The target is a Rieske domain-containing protein.

Target sequence: MEFTKVAEKNELLPNTMKMVVVGGKEVLISNVGGEFFAIANKCTHLGGSLAKGSLEGGIVTCPRHHAQFDAKTGQAVAEAKLGFIKMKVKDEPSYEVKVEGDSILVGMNE

Starting binder sequence: SKREVLARFRRVRRGVTRRKLRAALRAYARQTSGMVAEVMNVIANNVGNAKNRAQLLDLVDIAIEIARRDIAADEQ

Structure prediction before any mutation:
Amino acid sequence: MEFTKVAEKNELLPNTMKMVVVGGKEVLISNVGGEFFAIANKCTHLGGSLAKGSLEGGIVTCPRHHAQFDAKTGQAVAEAKLGFIKMKVKDEPSYEVKVEGDSILVGMNE
Amino acid sequence: SKREVLARFRRVRRGVTRRKLRAALRAYARQTSGMVAEVMNVIANNVGNAKNRAQLLDLVDIAIEIARRDIAADEQ
């Protein structure tokens, strides 16, 4: 597993998130209560950038169809809504995060 | 083709019925695979549960957006 620096700690304020590219893949990094996490940025439901959604209480809400994911684990935590219809949503992949000094690093699993 | 079914969704929107919408959704699902096909079929299975025209139109608009994005993904 190779770790890649993706940001510095001061670039990612508590309870915010941003998209970074690691090995050609979009990764959502988040600061949840002072801890850093990484999941895939592309919403598993029907696409969309999770970074353009919202983060509240450790839950990422996709801006398109409001699928929700745990920012720490990528687990889908609510059904997607298609109008009045509720549909189960697949989990997002999650990645290991290290903090070395002021650097945030993400590891991509094989 | 996916473009023909997208045009069909737009026509269905003008005079939406449960039968017309369900048929268009199934037609799109046959033109694709994976999550897009699954979502189109989930919507089709639930068209009968719509309580009014507004709910049906909401589903048509959702289908149009899904189809537009699916077609755009094919053409990148």
């Amino acid at each position: 597993m190779e770790f890649t620096k993706v940001a510095e700690k001061n670039e990612l304020l508590p309870n915010t998130m941003k998209m970074v590219v690691v090995g050609g893949k979009e990764v959502l990094i988040s600061n949840v209560g002072g801890e850093f996490f990484a999941i895939a940025n592309k919403c598993t439901h029907l696409g969309g950038s999770l970074a353009k959604g919202s983060l509240e209480g450790g839950i990422v809400t996709c801006p398109r169809h409001h699928a929700q994911f745990d920012a720490k684990t990528g687990q889908a935590v609510a059904e997607a809504k298609l109008g009045f219809i509720k549909m189960k949503v697949k989990d997002e992949p999650s990645y290991e995060v290290k903090v070395e000094g002021d650097s945030i690093l993400v590891g991509m699993n094989e | 083709s996916k473009r023909e079914v997208l045009a069909r969704f737009r026509r269905v929107r003008r005079g939406v019925t449960r039968r017309k919408l369900r048929a268009a959704l199934r037609a799109y699902a046959r033109q694709t695979s994976g999550m897009v096909a699954e979502v189109m079929n989930v919507i089709a299975n639930n068209v009968g549960n719509a309580k009014n025209r507004a709910q049906l139109l909401d589903l048509v608009d959702i289908a149009i957006e899904i189809a537009r994005r699916d077609i755009a993904a094919d053409e990148q």

All structures and binding changes here are computed predictions, and none has been measured.

## Trial 1: position 39

Problem: Does histidine in place of Val39 make this a better binder?

Solution: No, it is predicted to be a worse one. Val39, on the binder's third helix, rests against the target's Leu46, Leu82 and Met87. With histidine, the complex can no longer be modelled confidently. The ring may be too bulky for the space among these nonpolar side chains.

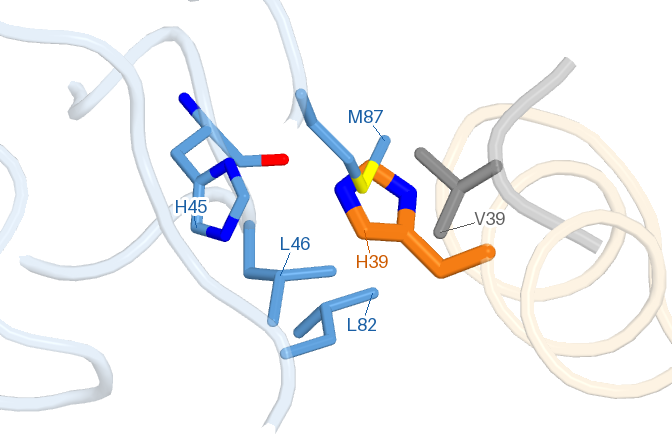
Histidine (orange) in place of Val39 (gray), with the target's His45, Leu46, Leu82 and Met87 (blue). Throughout, dashed lines are the polar contacts of just the one model drawn; the description keeps to bonds found in a majority of the models.

## Trial 2: position 45

Problem: Does aspartate in place of Asn45 improve binding to the target?

Solution: No, the predicted effect is roughly neutral. Neither side chain makes lasting contact with the target from this spot on the third helix, so the new negative charge probably has little to attract or repel. The starting design remains the current lead.

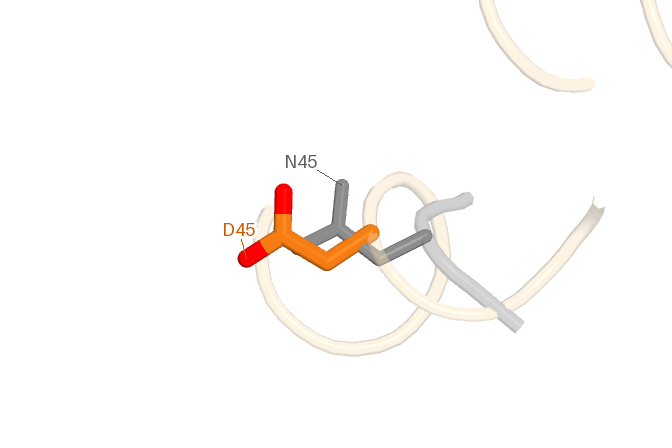
Aspartate in place of the binder's Asn45, with no target residue near enough to show.

## Trial 3: position 49

Problem: With glutamine in place of Asn49, does the variant bind more tightly than the current lead?

Solution: No, about as tightly, according to the prediction. Asn49, at the end of the third helix, leans on the target's Phe84. Glutamine offers the same amide on a longer arm and keeps that contact, apparently gaining nothing from its reach. Asn49 stays.

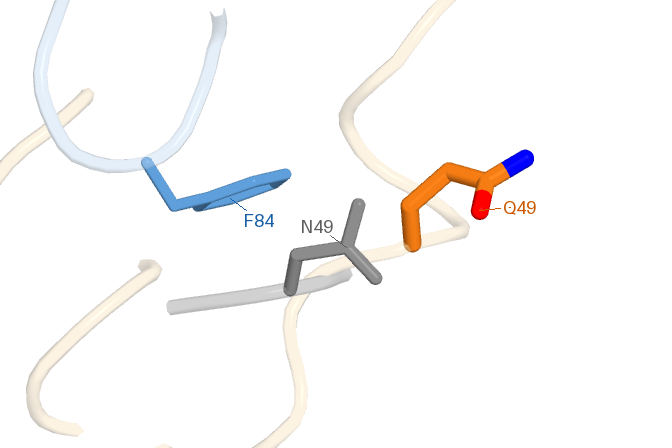
Glutamine in place of Asn49, with the target's Phe84.

## Trial 4: position 39

Problem: Does leucine in place of Val39 make this a better binder?

Solution: No, the model expects a worse one. Leucine seems a natural partner for valine's neighbours, the target's Leu46, Leu82 and Met87, yet the variant has no reliable bound arrangement. Leucine and histidine are both larger than valine and lack its branch next to the backbone, which suggests that size and shape matter here.

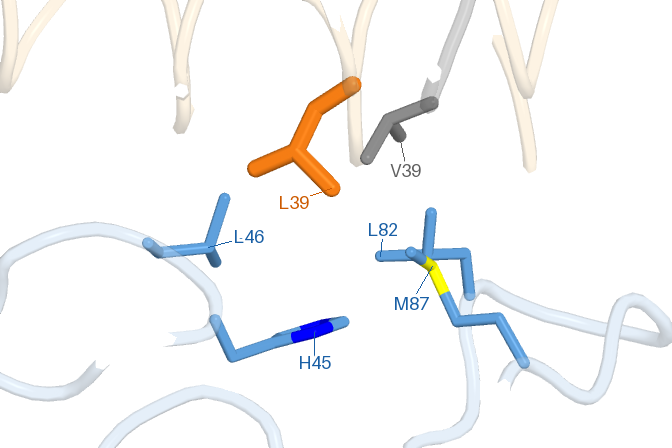
Leucine in place of Val39, with the target's His45, Leu46, Leu82 and Met87.

## Trial 5: position 46

Problem: Does valine in place of Asn46 improve binding to the target?

Solution: No, it makes predicted binding far worse. The binder's Asn46, on the third helix, lies against the target's Ile85. Valine might seem a good match for isoleucine, but the model becomes unsure how the proteins meet. A nonpolar neighbour does not guarantee that a nonpolar replacement will fit.

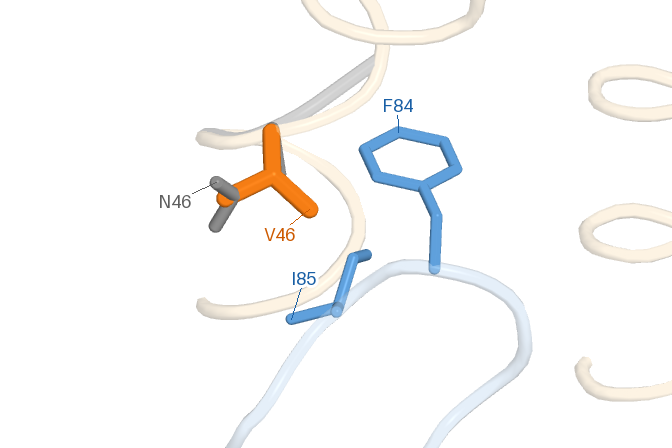
Valine in place of Asn46, overlaid on the earlier design's pose, with the target's Phe84 and Ile85.

## Trial 6: position 39

Problem: With threonine in place of Val39, does the variant bind more tightly than the current lead?

Solution: Yes, far more tightly in the prediction. Valine touches the target's Leu46, Leu82 and Met87. Threonine keeps the last two contacts and adds a hydrogen bond to the target's His45. It has nearly valine's shape, with a hydroxyl replacing one methyl, so it plausibly gains a polar partner without the bulk of histidine or leucine. The Thr39 variant becomes the current lead.

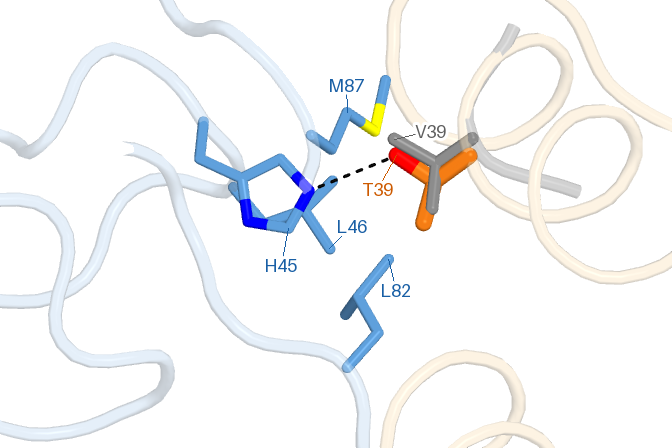
Threonine in place of Val39, with the target's His45, Leu46, Leu82 and Met87.

## Trial 7: position 64

Problem: Does arginine in place of Ile64 make this a better binder?

Solution: No, it is predicted to be a far worse one. Neither residue has a stable contact with the target from this position on the binder's fourth helix, so contacts do not explain the loss. Isoleucine may support the binder's own fold, or the added positive charge may be unfavorable.

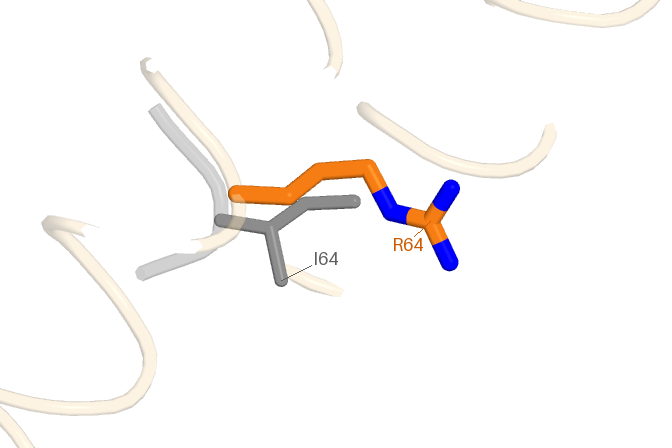
Arginine in place of the binder's Ile64, with no target residue in range.

## Trial 8: position 46

Problem: Does aspartate in place of Asn46 improve binding to the target?

Solution: No, computed binding becomes far worse. Asparagine's contact with the target's Ile85 gives way to a complex too uncertain to interpret. Aspartate has almost the same shape, but carries a charge and cannot donate side-chain hydrogen bonds. Since valine also fares badly, the neutral amide itself may matter.

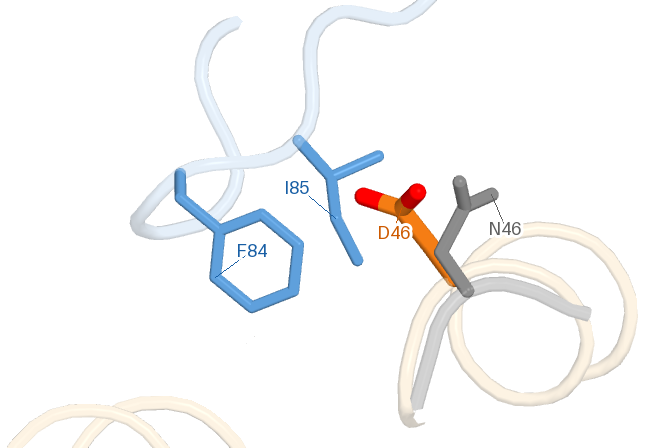
Aspartate in place of Asn46, superimposed on the earlier design's pose, with the target's Phe84 and Ile85.

## Trial 9: position 65

Problem: With lysine in place of Glu65, does the variant bind more tightly than the current lead?

Solution: No, far less tightly, the model predicts. The binder's Glu65, on the fourth helix, hydrogen bonds to the target's His65, whereas lysine finds no regular partner. The damage spreads: the binder's Glu38 loses the target's Met87, and Thr39 loses both its hydrogen bond to the target's His45 and its contact with Leu82. A positive charge near the target's Arg64 may unsettle the whole arrangement.

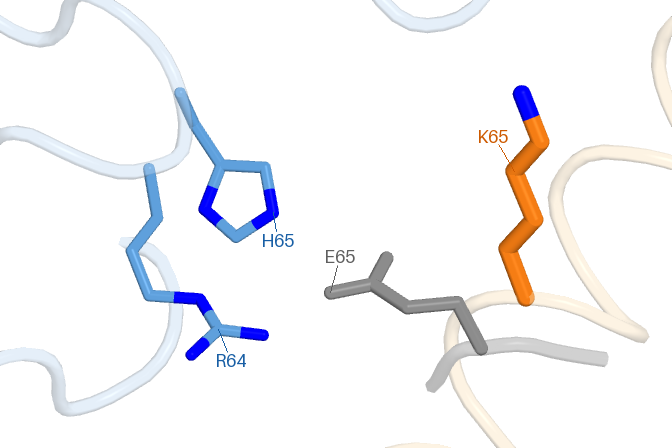
Lysine in place of the binder's Glu65, with the target's Arg64 and His65.

## Trial 10: position 35

Problem: Does valine in place of Met35 make this a better binder?

Solution: No, a far worse one is expected. In the current lead, Met35 extends from the third helix to the target's His45 and Leu46, while valine touches only His45. Methionine's long, flexible side chain can probably cover a stretch of this target loop that valine cannot span.

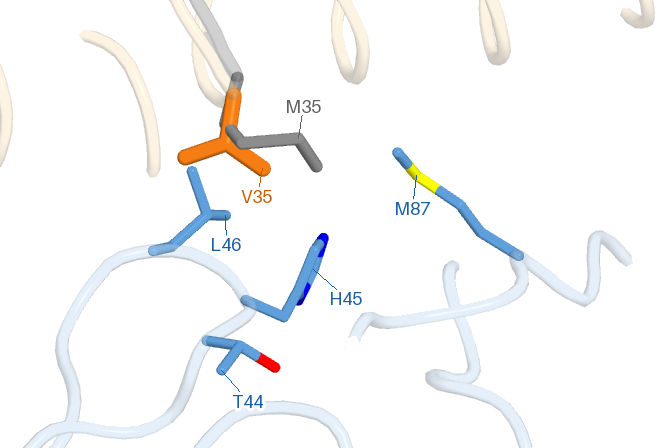
Valine in place of Met35, with the target's Thr44, His45, Leu46 and Met87.

## Trial 11: position 38

Problem: Does threonine in place of Glu38 improve binding to the target?

Solution: No, it makes modelled binding far worse. Glu38, on the third helix, lies against the target's Met87, which threonine only grazes. Although glutamate is charged at its tip, its two methylene groups can pack against a nonpolar neighbour, and threonine may be too short to do the same.

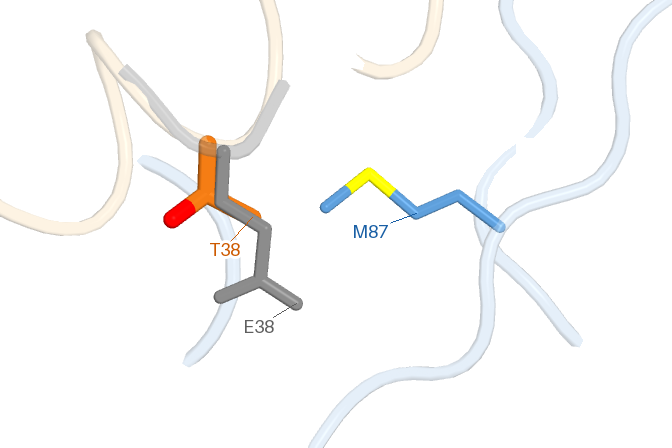
Threonine in place of Glu38, with the target's Met87.

## Trial 12: position 38

Problem: With aspartate in place of Glu38, does the variant bind more tightly than the current lead?

Solution: No, its predicted grip is far weaker. Aspartate keeps the charge but hardly reaches the target's Met87. The binder's Thr39 also picks up a contact with the target's Leu46 while losing its hydrogen bond to His45. Both shorter replacements give up most of the Met87 contact, suggesting that charge cannot substitute for length.

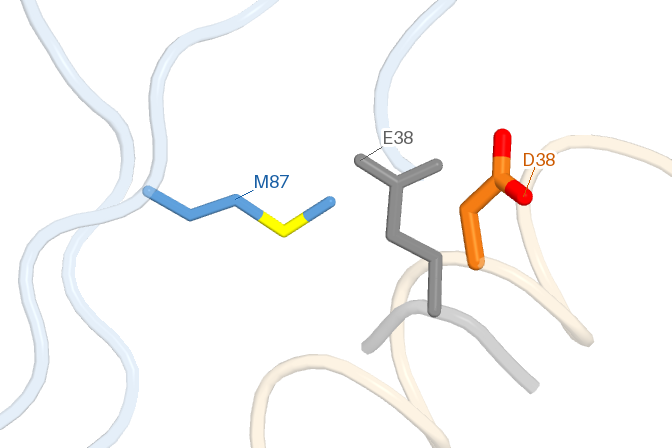
Aspartate in place of Glu38, with the target's Met87.

## Trial 13: position 46

Problem: Does alanine in place of Asn46 make this a better binder?

Solution: No, the prediction is for a far worse one. Alanine touches the target's Ile85 just as asparagine does, so the contacts leave the drop unexplained. Valine, aspartate and alanine all lack the amide, which again hints that asparagine's particular shape and polarity count.

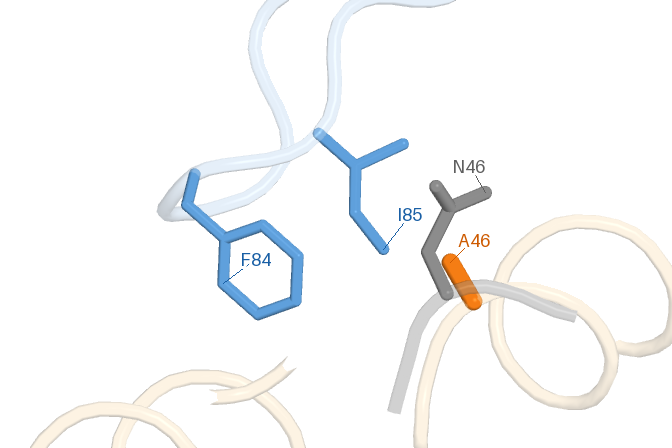
Alanine in place of Asn46, with the target's Phe84 and Ile85.

## Trial 14: position 62

Problem: Does leucine in place of Ile62 improve binding to the target?

Solution: No, it makes predicted binding worse. From the fourth helix, both residues press against the target's Leu82, so no lost partner accounts for the result. They are equal in size but branch at different carbons, and isoleucine may simply fit this surface more closely.

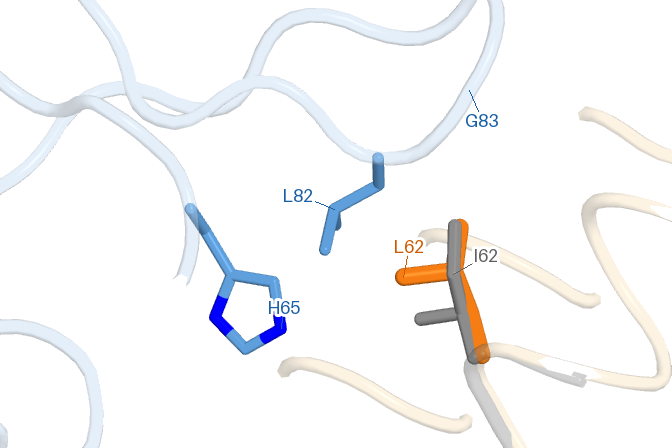
Leucine in place of Ile62, with the target's His65, Leu82 and Gly83.

## Trial 15: position 68

Problem: With glutamate in place of Arg68, does the variant bind more tightly than the current lead?

Solution: Yes, it is computed to bind more tightly. Neither residue holds a contact with the target, but the binder's Glu65, one turn away on the fourth helix, gains a salt bridge to the target's Arg64. Reversing the charge at position 68 may free Glu65 from a competing partner, or make this part of the binder more attractive to the target's arginine. The design with Thr39 and Glu68 becomes the current lead.

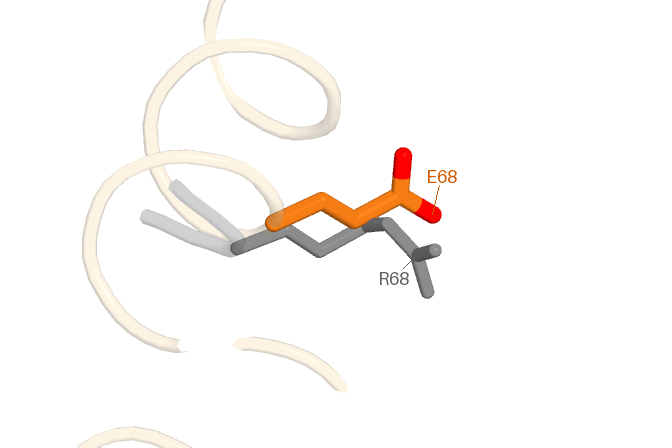
Glutamate in place of Arg68, with no target residue close enough to appear.

## Trial 16: position 62

Problem: Does aspartate in place of Ile62 make this a better binder?

Solution: No, the model expects a worse one. Aspartate keeps isoleucine's contact with the target's Leu82 and adds a hydrogen bond to the backbone of the target's Gly83, but the binder's Ile43 loses touch with Leu82. As with leucine, isoleucine's shape seems hard to replace, and the new bond apparently does not compensate. Ile62 stays.

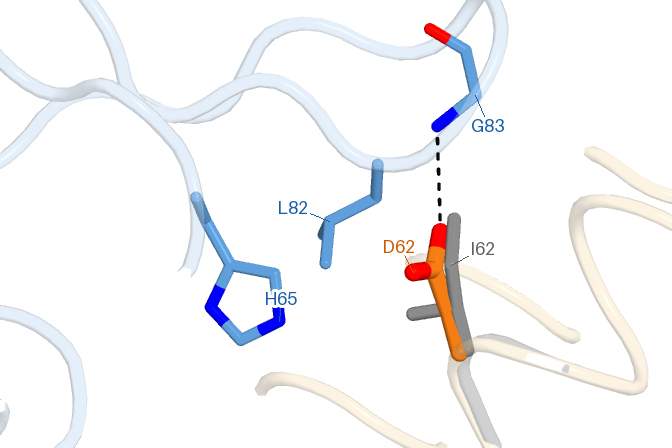
Aspartate in place of Ile62, with the target's His65, Leu82 and Gly83.

## What the target wants

The best design carries two changes, threonine in place of Val39 and glutamate in place of Arg68. Its interface is modelled with confidence, and it is predicted to bind far better than the starting design.

Final binder sequence: SKREVLARFRRVRRGVTRRKLRAALRAYARQTSGMVAETMNVIANNVGNAKNRAQLLDLVDIAIEIAERDIAADEQ

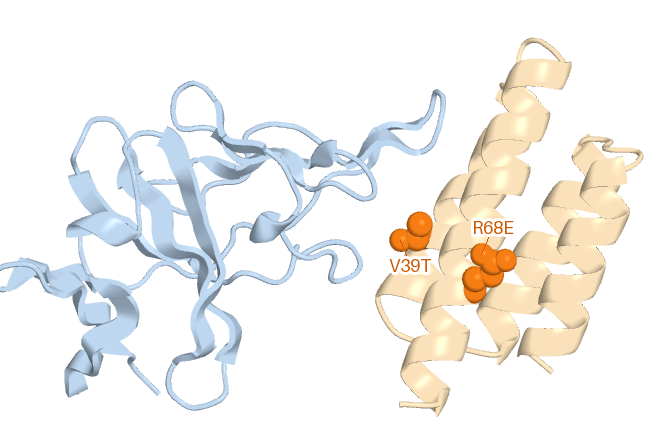
The final complex, with the target in pale blue, the binder in pale orange and the changed side chains, Thr39 and Glu68, as orange spheres.

The predictions favor a largely nonpolar face, built from the binder's third and fourth helices, over the target's Leu46, Leu82, Phe84, Ile85 and Met87. The binder's Val36, Val42, Ile43, Ala50, Gln55, Leu59 and Ile66 contribute to this cover, though none was varied.

On the third helix, they favor a compact threonine at position 39 to hydrogen bond with the target's His45, long side chains such as Met35 and Glu38, and asparagine at 46. Binder position 49 accepts either amide, and 45 tolerates aspartate. On the fourth helix, they favor isoleucine at 62 and 64, glutamate at 65 to engage the target's Arg64 and His65, and a supporting glutamate at 68.

They disfavor larger residues at binder position 39, shorter ones at 35 and 38, and positive charge at 64, 65 or 68. Even close substitutes, such as aspartate for Asn46 or leucine for Ile62, cost predicted binding.